User: The target is Universal stress protein: MYNTIMVAFDGSASSKHALDEALKIAKANGAQVAVVYVVDRSALFAYAGRFDPQALVDELRRDGIDALRAAEHAIRQASVNGDTGLVETDGLGEDVAARLQRYANEHDVDLAVVGTHGRRGIQRMLLGSVAERFVRRACCPVLLIRGERAPASSDVGSGADA

The starting minibinder is: QYDYELVSPDPIDINASDLESDEEVEEYLKKNFGVDSVIEIIRSSNGNIIVVKARDGDSIILIILVRKKVFIYEEKQ

This is the structural model for those sequences.
């Protein structure tokens, strides 16, 4: 029985699929869904105080807001109780996975649904770095969702080989 | 007061998205932005932001790649 399901969302194919699966589970359990987009500012802090990051941060936030509009629509179409959140990494070296874990702790998340790969779309790895790091940190059950499309290659993975 | 000033107030759209290695980043920037050399590359944990310090002629610049967009900052003289 789940009450609060978090979906890590970045607009990638696997995160969209993760959202769809989370909405099914939420509907079946009468749970609420929190769809979380993380603005990753971690690389910018190497030059903190040396340049004004506002234009870049504004673009990152706009990108997240645009992605979350699709998630808002999906929540409404599924008739699930849910909301979206745009959050940012802390400037003291917090990565995306750590930020997601912090959100999960702050909001009593009891299931985290995470796509296996992010927006970068490089699919030669079994699991993207954010998903891998989040699984290592998670204090609640984690459901990993593959995207429908892998990069075109002769090694396109088959789930049947597990 | 900042050491670097934004010289691309609107982000520059680019078509390249598969810059996985430092060599790929350097080759891309030399070919498409004409930088002379790359001094430092820093990547965000999810790889979506790449911060590059580079030499462009007599200037030092920061080229920050956010997915398909580029922001350029020039070191003040």

Model: All structures and binding outcomes here come from computation, not from experiment.

User: What do the binder mutations P11G and K53E do?

Model: Predicted affinity stays about level, so the starting design remains the current lead. Position 11 makes no lasting target contact either way. Glu53 hydrogen-bonds to target Tyr47, which Lys53 only grazes, but binder Glu40 loses its own bond to that tyrosine, suggesting an even trade.

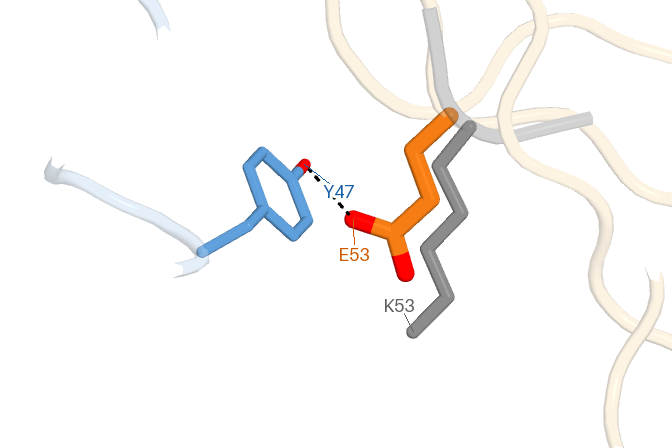
K53E beside target Tyr47, with the old side chain gray, the new one orange and target residues blue. Dashes in these pictures mark polar contacts in a single prediction; the text counts only contacts that most of the models share.

User: What about E20L with L62W?

Model: Predicted affinity falls sharply, and the variant cannot be placed reliably on the target. In the current lead, Glu20 only brushes target Ile122, while Leu62 rests against target Tyr47. Tryptophan may be too bulky there, though neither mutation is isolated.

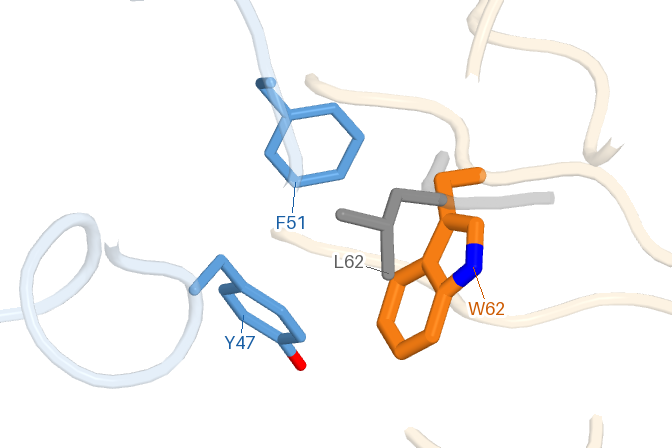
L62W with target Tyr47 and Phe51.

User: And D3N with E20D?

Model: Predicted binding hardly changes. Asn3 replaces Asp3's salt bridge to target Arg50 with a hydrogen bond and keeps the backbone pairing, so the charge seems dispensable. Binder position 20 stays peripheral.

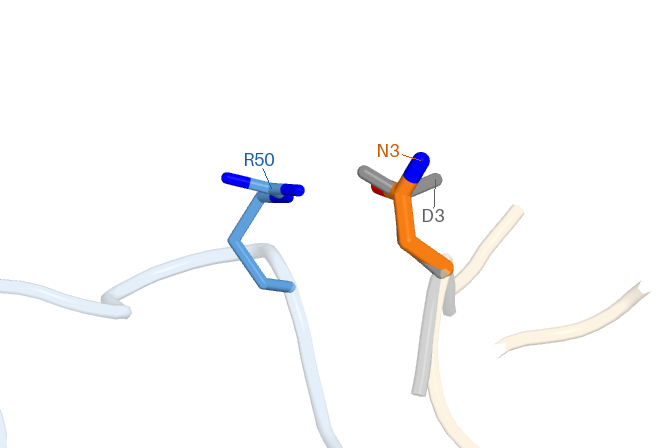
D3N beside target Arg50.

User: How do Y4K and F71L fare?

Model: They bring a large predicted loss. Lys4 lacks Tyr4's packing and backbone hydrogen bond with target Arg50, and binder Asp3 loses its backbone bond too. Phe71 spans target Ala55, Leu56 and Glu59, whereas leucine reaches only Leu56. Either mutation could be responsible.

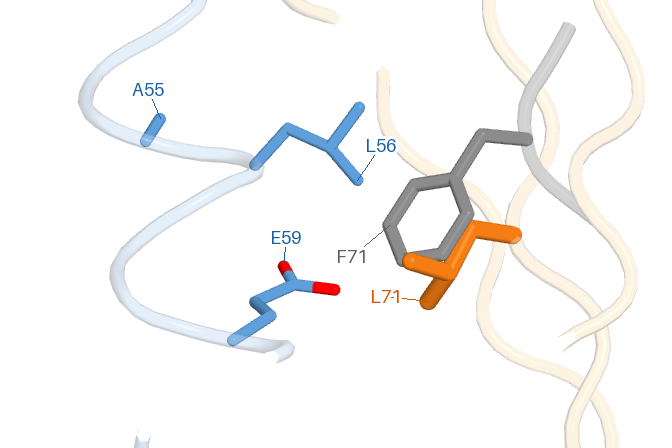
F71L with target Ala55, Leu56 and Glu59.

User: What happens with Y2M and Y4E?

Model: The modelled interaction gets much weaker, with no dependable bound arrangement. In the current lead, Tyr2 lies along the target loop from Gly49 to Asp52, and Tyr4 holds that loop's Arg50. Removing both rings plausibly loosens this grip.

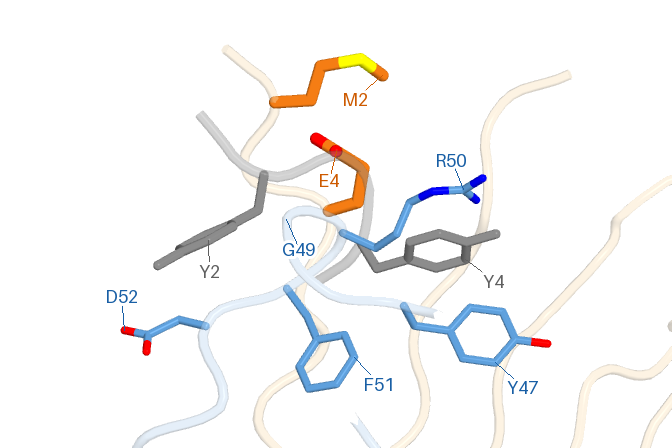
Y2M and Y4E near target Tyr47 and the Gly49 to Asp52 loop.

User: Suppose D3N comes with S44T?

Model: Predicted affinity falls. Asn3 now keeps only its backbone bond to target Arg50. Thr44, like serine, only skims the target, but neighbouring binder Ser45 and Asn46 lose their hold on target Asp40. Since D3N is tolerated alongside E20D, branched threonine may be disturbing this loop.

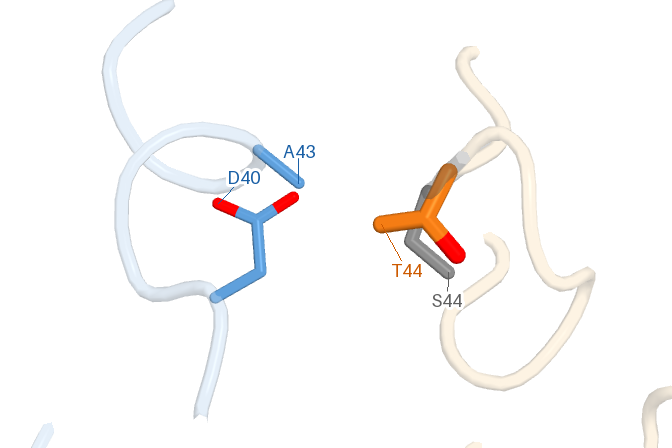
S44T near target Asp40 and Ala43.

User: What do Y2F and L62I give?

Model: The modelled interaction is essentially unchanged. Phe2 covers the same target loop as tyrosine, and Ile62 meets target Tyr47 as leucine does. Neither the hydroxyl nor the exact branching appears important.

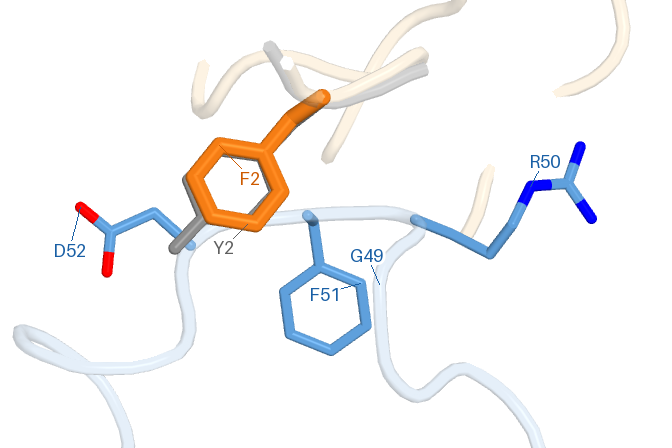
Y2F along target Gly49, Arg50, Phe51 and Asp52.

User: And Y2A with I50L?

Model: Predicted affinity holds roughly steady. Of Tyr2's partners, Ala2 retains only target Phe51, and binder position 50 has no stable contact before or after. The ring at position 2 seems optional, although a new salt bridge from binder Lys69 to target Glu59 may compensate.

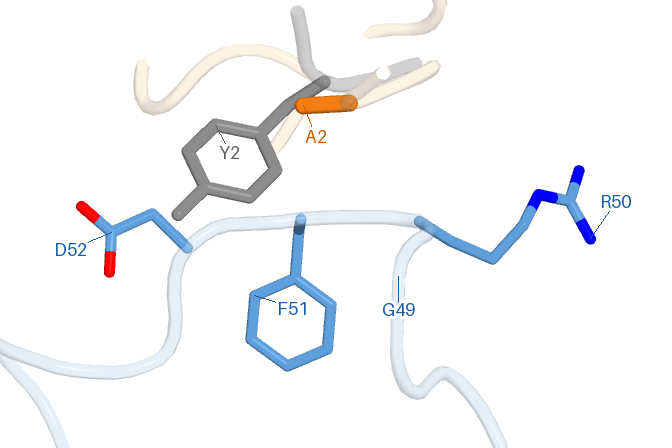
Y2A beside the target loop from Gly49 to Asp52.

User: How about Y4W with F71M?

Model: This pair is predicted to diminish binding greatly. Trp4 keeps tyrosine's contacts with target Arg50 and adds target Phe51, while Met71 loses phenylalanine's reach to target Glu59. The flat ring at 71 may matter, but these modest contact changes do not explain so large a drop.

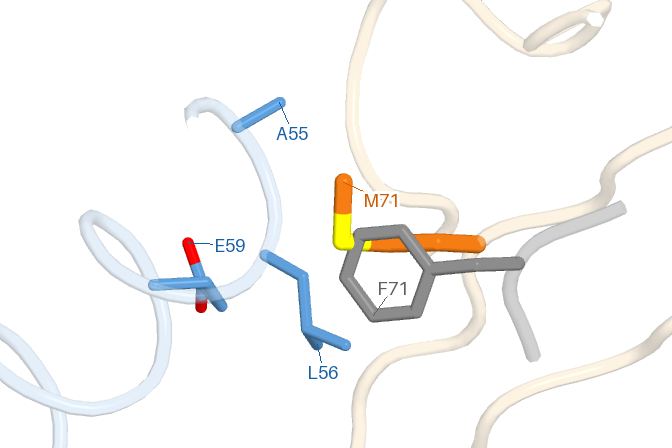
F71M with target Ala55, Leu56 and Glu59.

User: What comes of V66R and Y73F?

Model: The result is a predicted loss. Arg66 gains a salt bridge to target Asp63 but gives up valine's contact with target Leu56. Phe73 still touches target Phe51 but lacks the hydroxyl that bonds to the backbone of target Asp52. The new charge pair apparently cannot repay those losses.

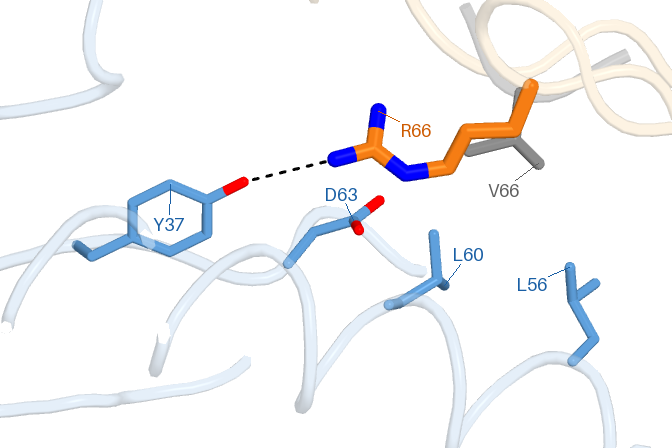
V66R among target Tyr37, Leu56, Leu60 and Asp63.

User: What if Y2K accompanies F71L?

Model: The modelled interaction gets weaker. Lys2 loses target Gly49, and Leu71 loses target Glu59. Position 2 tolerates other replacements, while each variant lacking Phe71 fares worse, which points tentatively to that ring.

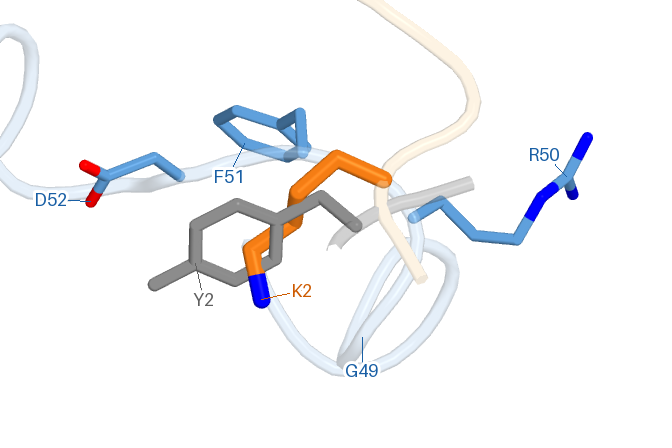
Y2K with target Gly49, Arg50, Phe51 and Asp52.

User: And N46V with Y73N?

Model: Predicted affinity falls steeply, and no trustworthy complex emerges. In the current lead, Asn46 nestles against target Asp40 and Val96, while Tyr73 engages target Phe51 and Asp52. Valine removes a polar group and asparagine shortens the reach, so either could contribute.

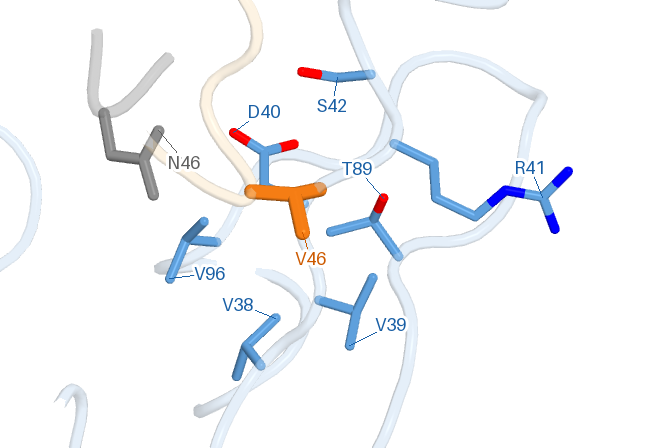
N46V near target Asp40, Ser42 and Val96.

User: What do I49V and R67Q do?

Model: Predicted affinity rises, and this variant becomes the current lead. Arg67 forms a salt bridge with target Asp63 but sits near positively charged target Arg119. Gln67 hydrogen-bonds to that aspartate, plausibly without the repulsion. The smaller Val49 keeps target Leu60 but loses target Ala43 and Leu44. Elsewhere, binder Ser44 settles against target Asp40, and binder Lys69 pairs with target Glu59. Neither mutation can be credited alone.

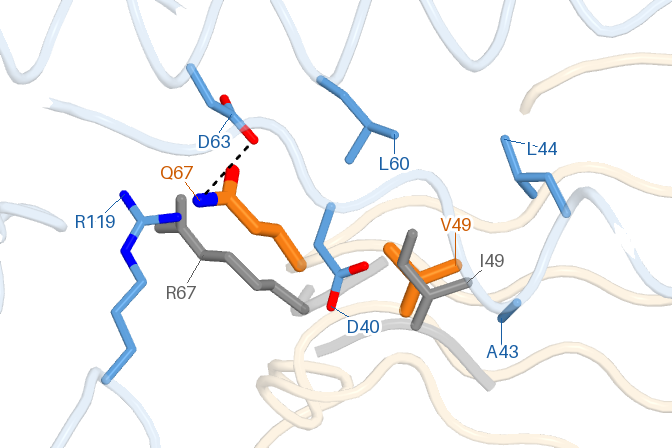
I49V and R67Q with target Ala43, Leu44, Leu60, Asp63 and Arg119.

User: From there, what about S17T and Q67L?

Model: They are predicted to boost binding, and both join the current lead. Leu67 trades glutamine's hydrogen bond for packing against target Leu60 and Asp63, possibly extending the hydrophobic interface. Thr17 touches target Arg120 less than serine does. Binder Val49 and Leu62 also gain contact with target Ala43 and Phe51, respectively, so the benefit may be distributed.

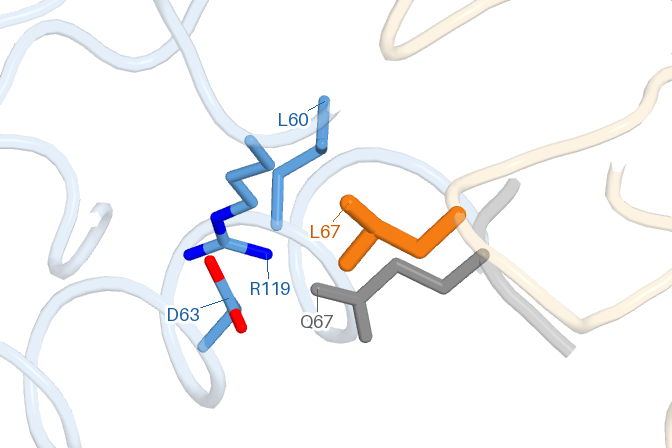
Q67L beside target Leu60, Asp63 and Arg119.

User: How do Y4F and N48R compare?

Model: Predicted affinity is about the same, so the current lead stands. Phe4 preserves tyrosine's contacts with target Arg50. Where Asn48 merely grazes target Tyr37, Arg48 hydrogen-bonds to it and forms salt bridges with target Asp10 and Asp63. Repulsion from nearby target Arg119 may cancel these additions.

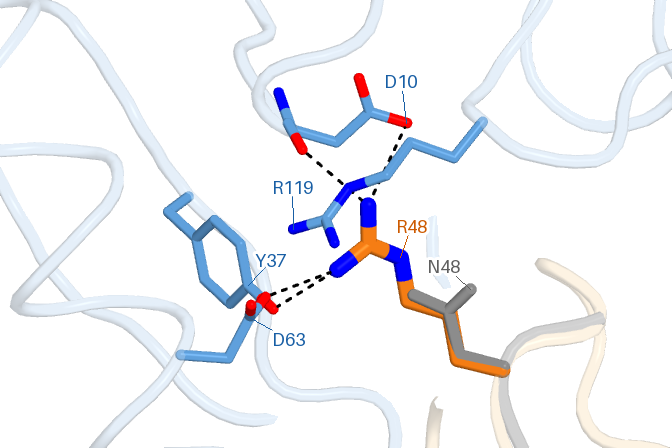
N48R among target Asp10, Tyr37, Asp63 and Arg119.

User: And S44A with Y73D?

Model: A large predicted loss follows, leaving the binder's placement uncertain. In the current lead, Ser44 contacts target Asp40, while Tyr73 lies against target Phe51 and Leu56 and bonds to the backbone of target Asp52. A short, charged aspartate probably suits that hydrophobic patch poorly, though Ala44 may also contribute.

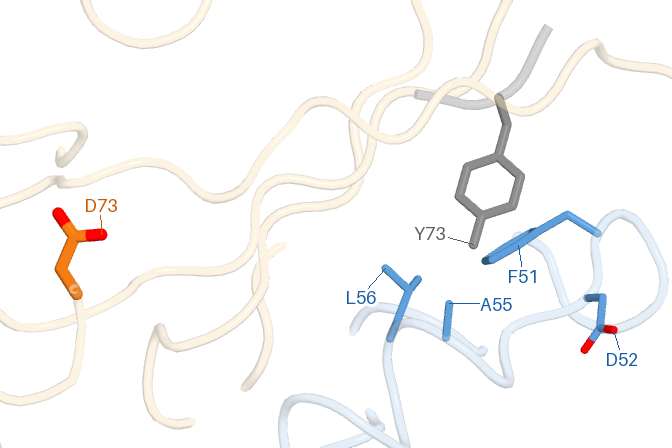
Y73D with target Phe51, Asp52, Ala55 and Leu56.

User: Which design comes out best overall?

Model: The variant carrying S17T, I49V and R67L, whose predicted binding is far stronger than the starting design's: QYDYELVSPDPIDINATDLESDEEVEEYLKKNFGVDSVIEIIRSSNGNVIVVKARDGDSIILIILVLKKVFIYEEKQ

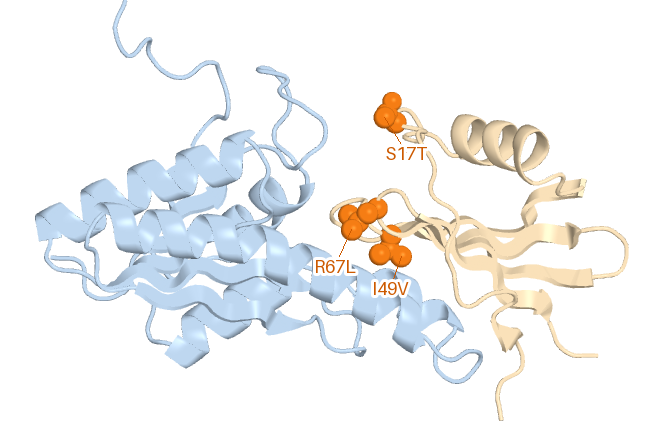
The whole final complex, with the target pale blue, the binder pale orange and side chains that differ from the start as orange spheres.

User: What does this target want from a binder?

Model: The predictions favor a hydrophobic sheet face, with binder Val49, Val51, Leu62, Ile64 and Val66 covering target Ala43, Tyr47, Phe51, Leu56 and Leu60. Beside it, they favor Phe71 against the target helix and Tyr73 with both its ring and its hydroxyl. Binder position 67 does best uncharged, with leucine in the top design.

At the edges, binder positions 3 and 4 pair with the backbone of target Arg50, with tyrosine or phenylalanine suiting position 4, while position 2 is more forgiving. The binder's small, polar Ser44, Ser45 and Asn46 suit target Asp40.

The predictions argue against charge at binder positions 4, 66 or 73, tryptophan at 4 or 62, branching at 44 or 46, and replacing Phe71. Extra salt bridges alone promise no predicted gain, particularly when they put arginine near target Arg119. Because the mutations come in pairs, each single-position preference remains an inference.